Student: Which surface of the target does the binder cover?

Tutor: A patch of strands and loops, edged by a short helical stretch, on a methyltransferase from Desulfobacterales. The binder is a helical minibinder of 63 residues.

Target: MRIIGGSLGGRKLASIRGMAIRPTADRVREAVFNILGSQSREAVVLDLFAGTGALGLEALSRGARRTVFVDHAAQAITLIRKNIVLCRIEDSAHVLQWDIIQNLHCLRPYQGVFDLIFIDPPYKRQMIASALIHLTGACLASPGAVAVAEHDASETIQLPPVWHLTDQRRYGHTGISFLTYQPSNIET

Starting binder: MSEEEFFERHSRLIAEAMREDRELVDLLFKFAKAADRAKSYEEYARLFREFLRELRRRRRRRR

Structure prediction before any mutation:
């Protein structure tokens, strides 16, 4: 597994042999960033269920300003930090061990600032919907932010009203949904 | 004051500043990472006040 494009392109990322952490395939990650185009440039990025950190690291390589990586598994946190050191981007990264299913209170300083959000949870249903609810409730996304959700191709994602599906792609059994955040202007 | 109330009072200022000048994101990241290591509300509040003071100073100098 490696970073594909941008300033860090071609760098090999550390992975955990025989571990339950599922990295996004290089092919799928390439396709995602081709669709995103320049949307990663100067972005404040959030990588939820970050695993190896491959998505958040690719965003930094393609010009993102900063990435916050969140995962609950200690093994993932160790791996993400190792990859950050290998890429020499410590100043561009913030790594948090946190149970995303519970809430996103760890991200309170970043209220309203995330422009690009990756959501790649394990196989359990409703985890993407739960993450979107927490993102919305904690007011973490900037207006017009893009979320990229990776899921089983057969899964239909329940969206909060302020998140809108703008594109959807299939790569074998993997579905990728592109969502845009449009907050309401008529709040009372 | 709860941590939630403290951030809500300043969250719109911070988010607006980040959209105006992406260099200010670097300042936010330094604060957020230091705040992870804060051992008390007093230390957290001091770090936050320092961040806000520097944020306001940099916004003025940009003009």
């Amino acid at each position: 597994m490696r970073i594909i494009g941008g300033s860090l392109g071609g760098r090999k990322l550390a992975s955990i042999r025989g571990m339950a952490i599922r990295p996004t395939a290089d092919r799928v990650r390439e396709a995602v960033f081709n669709i995103l185009g320049s949307q990663s440039r100067e972005a404040v990025v959030l990588d939820l269920f970050a695993g190896t950190g491959a998505l958040g690291l690719e965003a930094l390589s393609r010009g993102a300003r900063r990435t916050v990586f969140v995962d609950h598994a200690a093994q993932a946190i160790t791996l993400i930090r190792k990859n950050i050191v290998l890429c020499r981007i410590e100043d561009s990264a913030h790594v948090l061990q946190w149970d995303i299913i519970q809430n996103l209170h760890c991200l309170r300083p970043y209220q309203g600032v995330f422009d690009l959000i990756f959501i790649d949870p394990p196989y359990k249903r409703q985890m993407i919907a739960s993450a979107l609810i927490h993102l919305t409730g904690a007011c973490l996304a900037s207006p017009g932010a893009v979320a990229v959700a990776e899921h089983d191709a057969s899964e239909t994602i329940q969206l909060p009203p302020v998140w809108h599906l703008t594109d959807q792609r299939r790569y074998g059994h993997t579905g990728i949904s592109f969502l845009t955040y449009q907050p309401s202007n008529i709040e009372t | 004051m709860s941590e939630e109330e403290f951030f809500e009072r300043h969250s719109r200022l911070i988010a607006e500043a980040m959209r105006e000048d992406r260099e200010l994101v670097d300042l936010l990241f330094k604060f957020a990472k230091a705040a992870d290591r804060a051992k008390s509300y007093e230390e957290y509040a001091r770090l936050f006040r320092e961040f806000l003071r520097e944020l306001r100073r940099r916004r003025r100098r940009r003009r």

All binding effects here are predictions from scoring modelled interfaces, not measurements. Each mutant is compared with the reference, the best design up to that point.

Student: What do E4->A and F29->L do?

Tutor: The predicted effect is strongly negative, with no reliable pose. In the reference, E4 only grazes target R108, while F29, on the binder's second helix, lies against target R66, T67, V68, A93, H94 and Y110. Leucine may fill that site poorly, though neither edit is isolated.

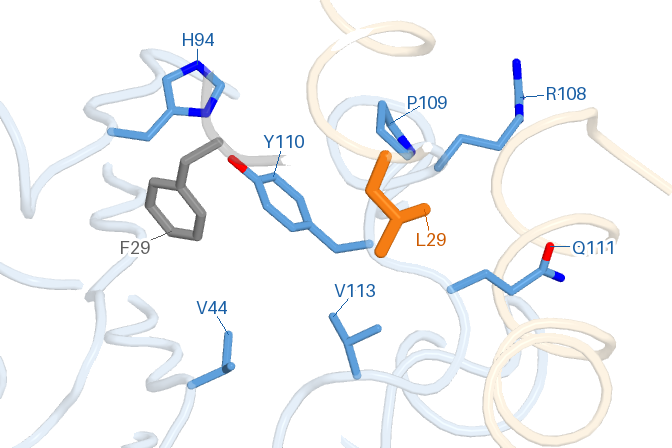
F29->L overlaid on the reference pose near target H94 and Y110, with the old side chain gray, the new one orange and target residues blue. Throughout, dashed lines are the polar contacts of just the one model drawn; some don't hold up in repeat predictions, and the text doesn't count them.

Student: And H10->Q with S11->L?

Tutor: The mutant scores about level, so the reference stays. On the first helix, L11 trades serine's hydrogen bond to target Q111 for packing on P109, perhaps an even exchange. Position 10 makes no lasting contact either way.

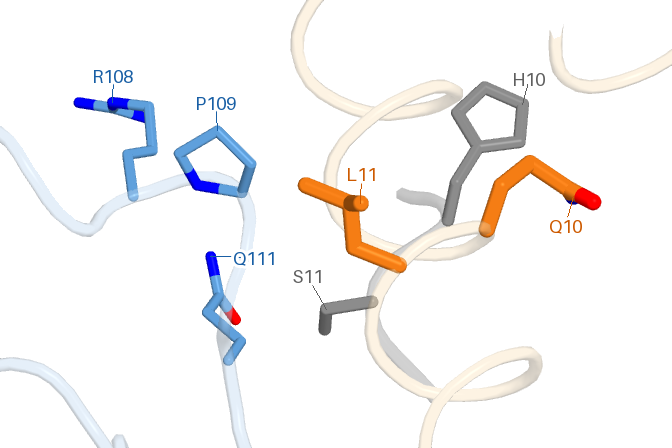
S11->L and H10->Q near target R108, P109 and Q111.

Student: E3->W and K33->N?

Tutor: That scores below the reference. W3 merely brushes target R108. N33 still meets target H94 but loses lysine's hydrogen bonds to the E90 and A93 backbone, probably for lack of reach.

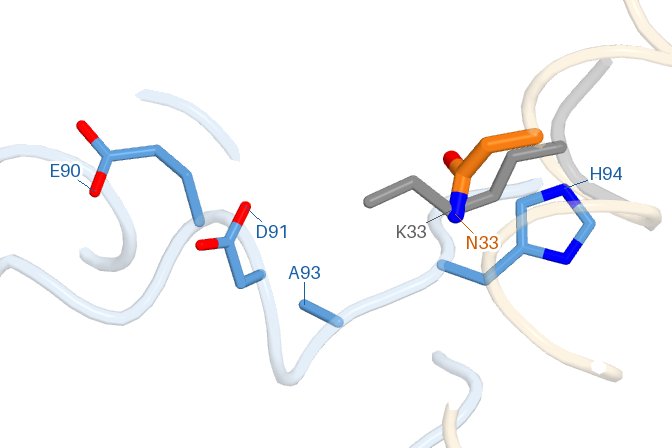
K33->N near target E90, A93 and H94.

Student: What about E4->Q, R22->Y, F29->Y and K33->E?

Tutor: They score far below it, and the placement is uncertain. R22 had a salt bridge with target D115, which tyrosine cannot form, and glutamate cannot donate K33's hydrogen bonds. Either loss could matter.

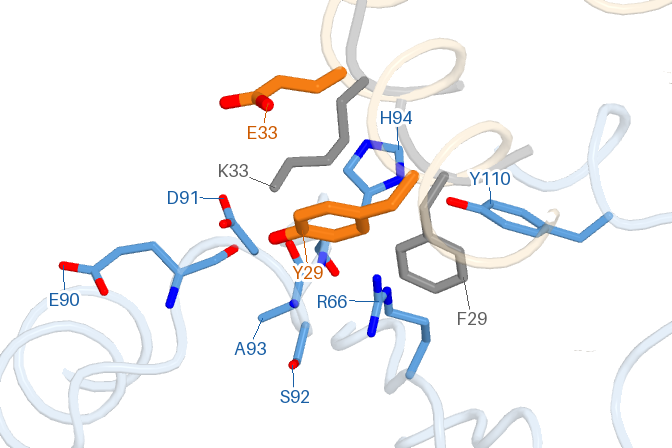
F29->Y and K33->E overlaid on the reference pose near target E90, H94 and Y110.

Student: M18->I, R22->K, K30->E and R58->E?

Tutor: The predicted effect is positive, and this mutant becomes the reference. K22 keeps the bridge to target D115 and rests against E42, giving up arginine's hydrogen bonds. I18 loosens its contact with target V113, while positions 30 and 58 stay off the interface. Binder E23 gains contact with target R65, and binder L28 with target P109. No single edit can take the credit.

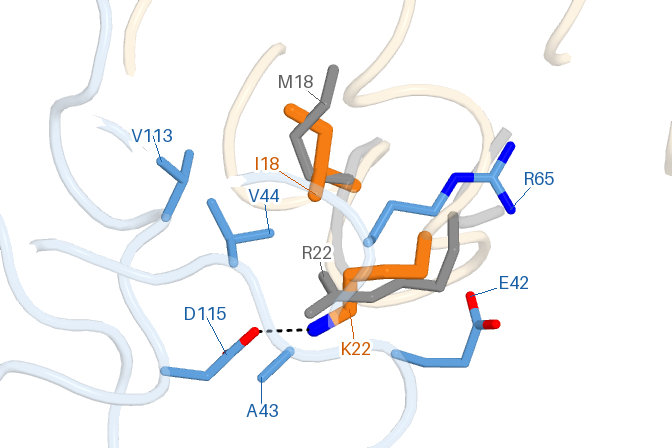
R22->K and M18->I near target E42, V113 and D115.

Student: F7->I, R19->E, F29->R and K33->S?

Tutor: This mutant falls far below the new reference and has no trustworthy pose. F7 had covered target R108 and P109. Arginine at 29 would bring positive charge beside target R66, and serine looks too short for K33's bonds.

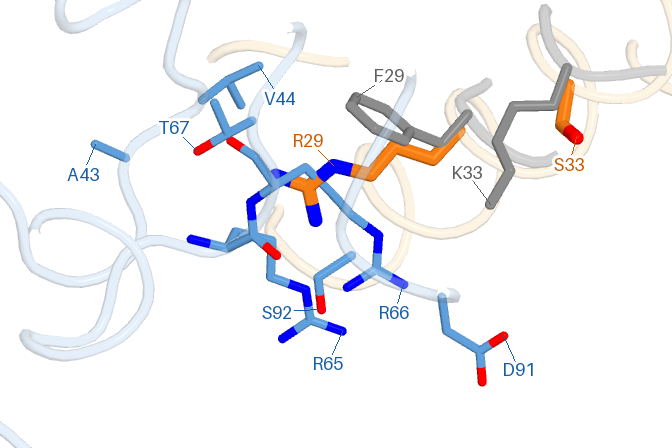
F29->R and K33->S overlaid on the reference pose near target R66 and D91.

Student: E8->K, E23->L, F29->M and A32->Q?

Tutor: The predicted effect is strongly negative. M29 retains target R66, A93 and H94 but loses T67, V68 and Y110, suggesting that a flexible chain replaces the flat ring poorly. Q32 adds contact with target P109, while binder L28 loses target V113.

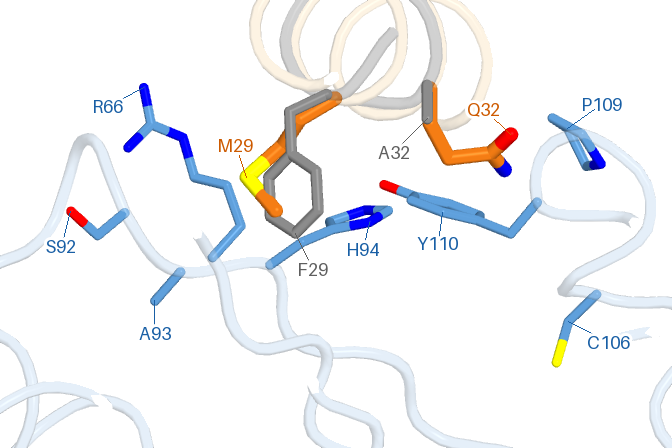
F29->M and A32->Q near target R66, H94 and Y110.

Student: Suppose E8->K and E23->L come with S11->A and A32->I?

Tutor: That scores below the reference. A11 cannot hydrogen-bond to target Q111. I32 reaches target P109, but binder L28 loses both P109 and V113, so extra bulk at 32 may displace its neighbour.

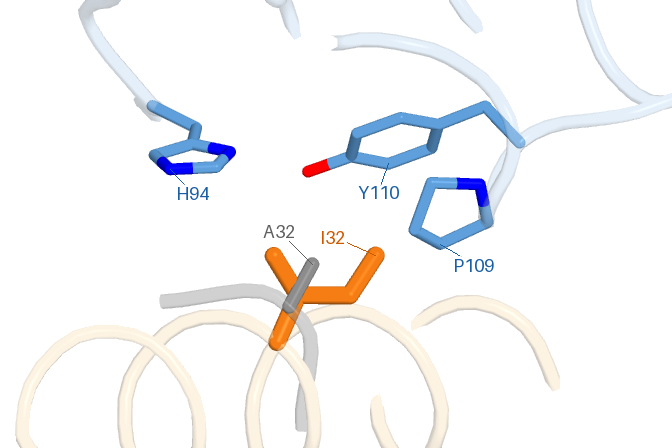
A32->I near target H94, P109 and Y110.

Student: K22->S and V25->A?

Tutor: The score drops far below the reference, with no dependable pose. Serine removes the charge that paired with target D115, and alanine shortens the side chain that rested on target V44.

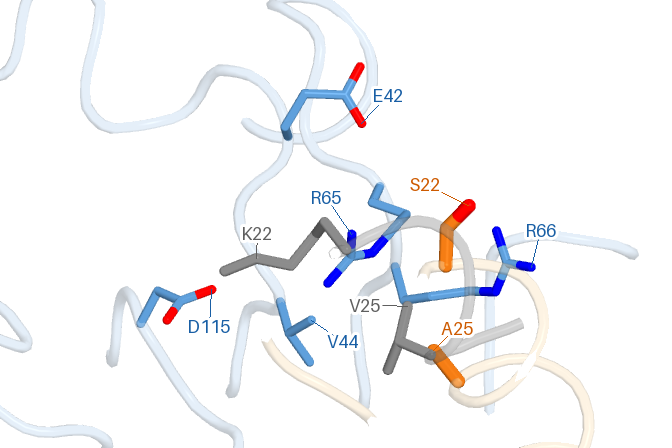
K22->S and V25->A near target V44 and D115.

Student: A15->M and L28->I?

Tutor: Their predicted effect is negative. I28 keeps target P109 and Y110 but misses V113. M15 meets target Q111 instead of G112, and binder S11 loses its bond to Q111, possibly through crowding.

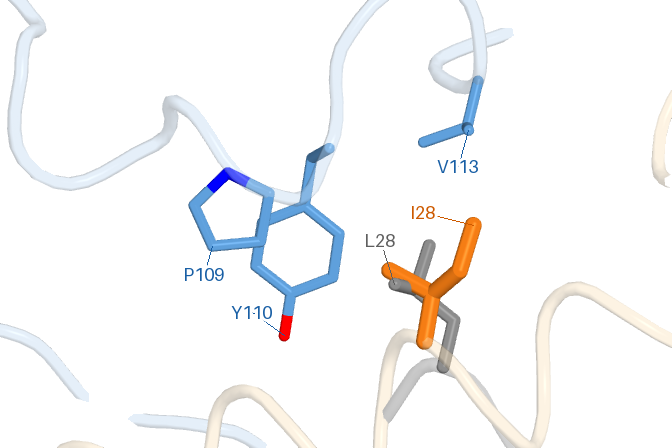
L28->I near target P109, Y110 and V113.

Student: E4->N, K22->N, E23->V and F29->Y?

Tutor: These score far below the reference, leaving the pose unresolved. Neutral asparagines cannot keep the salt bridges from E4 to target R108 and from K22 to target D115. Tyrosine's hydroxyl may also fit badly in the F29 site.

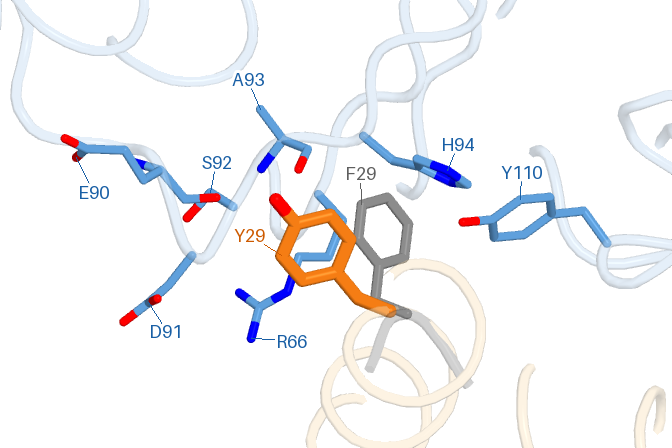
F29->Y overlaid on the reference pose near target R66, H94 and Y110.

Student: F7->L, E8->Q, F29->R and D36->E?

Tutor: Again the predicted effect is strongly negative, without a reliable pose. The aromatic rings at 7 and 29 are gone, and lengthening D36 could disturb its hydrogen bond to target H94.

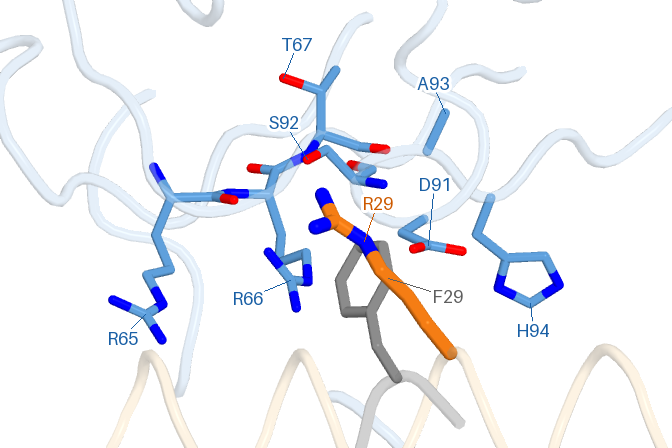
F29->R overlaid on the reference pose near target R66 and H94.

Student: L28->Q and F31->H?

Tutor: The pair scores far below the reference. Q28 gains a hydrogen bond to the backbone of target P109 but loses V113, and H31 lets go of P109. Binder F29 also slips off target T67 and V68. This patch appears to prefer nonpolar cover to an added hydrogen bond.

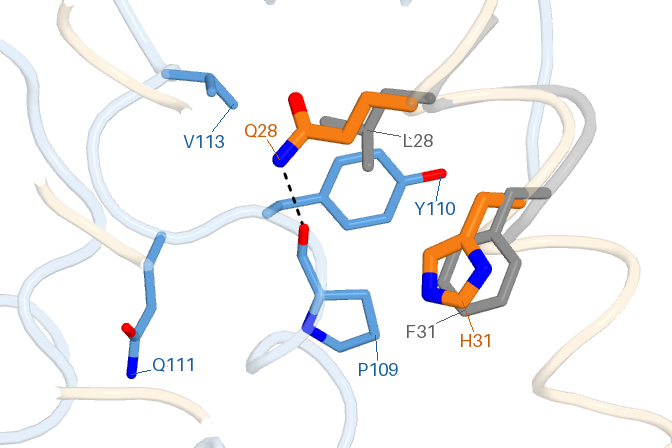
L28->Q and F31->H near target P109, Y110 and V113.

Student: F7->S, A15->R, K22->D and A32->G?

Tutor: A large negative effect is predicted, and no pose is convincing. D22 would face the like-charged target D115. S7 and G32 remove surface that met target P109 and Y110, respectively, and glycine can weaken a helix.

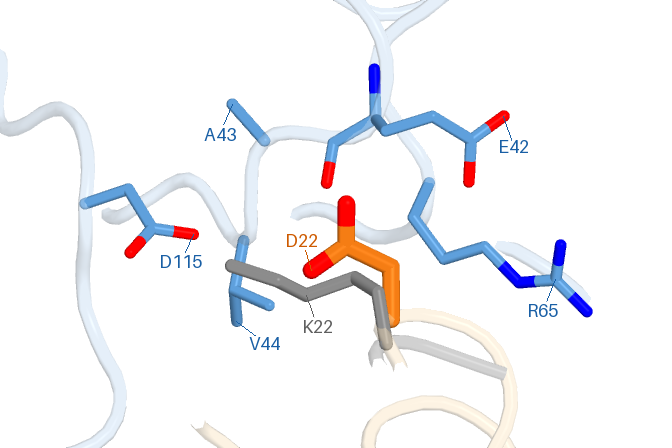
K22->D overlaid on the reference pose near target E42 and D115.

Student: What do H10->Q and S11->L do on the current reference?

Tutor: This time the mutant scores above it and becomes the reference. L11 spreads across target R108, P109 and Q111, although binder F7 loses P109. Binder E8 gains a salt bridge to target R108, and binder R19 a hydrogen bond to the target's G112 backbone. Q10 stays clear. The same pair made no difference earlier, so its value may depend on the edits adopted in between.

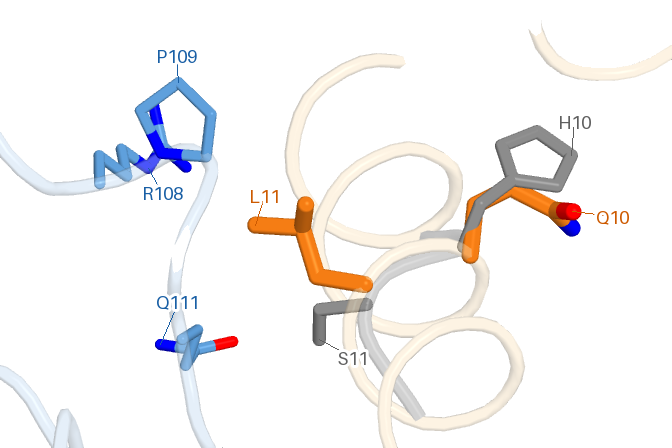
S11->L and H10->Q near target R108, P109 and Q111.

Student: E8->S, E23->V, D26->Y and K33->R?

Tutor: The mutant scores far below the reference, with its placement in doubt. The edits remove acids that faced the target's arginines: E8 had bridged to R108, and D26 to R65 and R66. That is a plausible cause, though unproven.

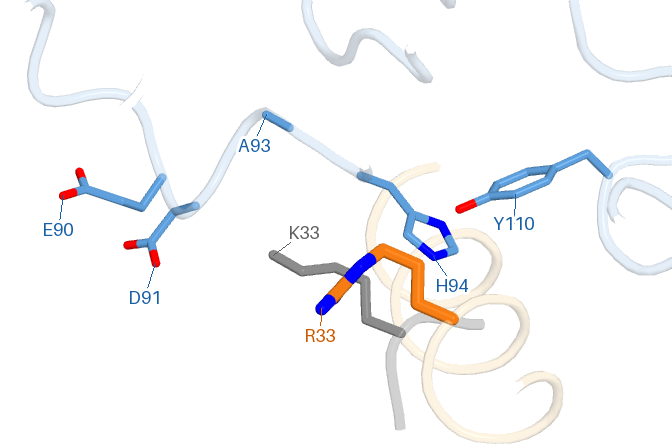
K33->R overlaid on the reference pose near target E90, A93 and H94.

Student: R12->P, V25->A, K33->R and R37->K?

Tutor: The predicted effect is neutral, and the reference stands. R33 hydrogen-bonds to the backbone of target D91 and A93, much as lysine did with E90 and A93. A25 only grazes target V44, but binder F29 now reaches it. P12 skims target Q111, and K37 makes no stable contact. Since V25->A and K33->R are tolerated here, their companion edits look likelier to explain the earlier drops.

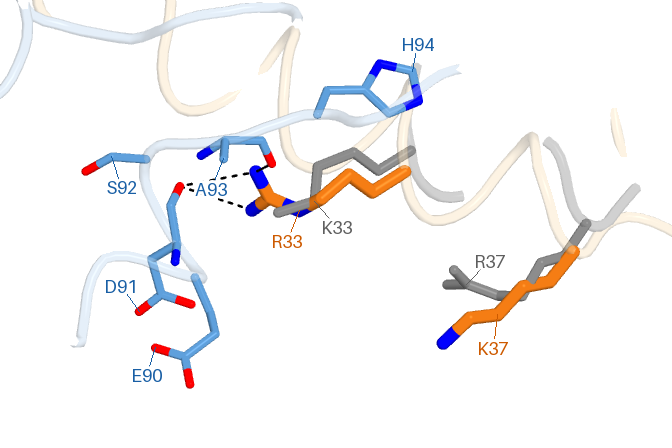
K33->R and R37->K near target D91, A93 and H94.

Student: Which design is best overall?

Tutor: The one carrying H10->Q, S11->L, M18->I, R22->K, K30->E and R58->E. It scores above the start, and its interface is predicted with confidence.

Final binder: MSEEEFFERQLRLIAEAIREDKELVDLLFEFAKAADRAKSYEEYARLFREFLRELRRERRRRR

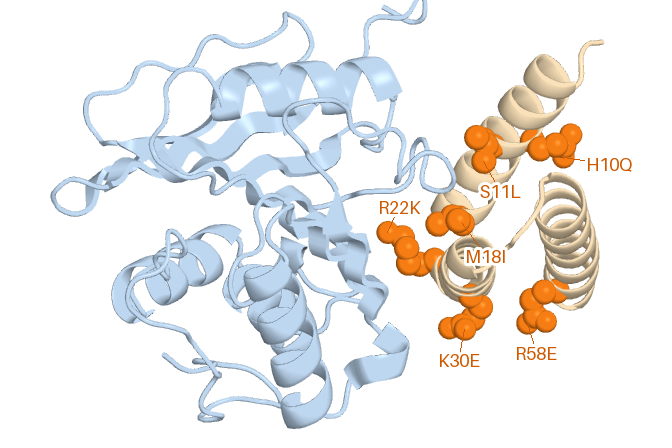
The final complex, with the target pale blue, the binder pale orange and side chains that differ from the start as orange spheres.

Student: So what does this target want from a binder?

Tutor: The predictions favor a nonpolar centre on the second helix: phenylalanine at 29 against target V68, H94 and Y110, with L28, F31 and a small A32 covering the P109 to V113 loop. On the first helix, F7 and L11 cover target R108 and its neighbours.

Around that centre they favor complementary polar groups: acids at binder positions 4, 8 and 26 for the target's arginines, a positive residue at 22 for target D115, lysine or arginine at 33 for the backbone around target A93, and D36 for target H94.

They argue against replacing F29, putting polar residues at 28 and 31, enlarging 32, shortening 33 or removing the paired charges. Those edits all came in combinations, so the pattern is firmer than the case for any one residue.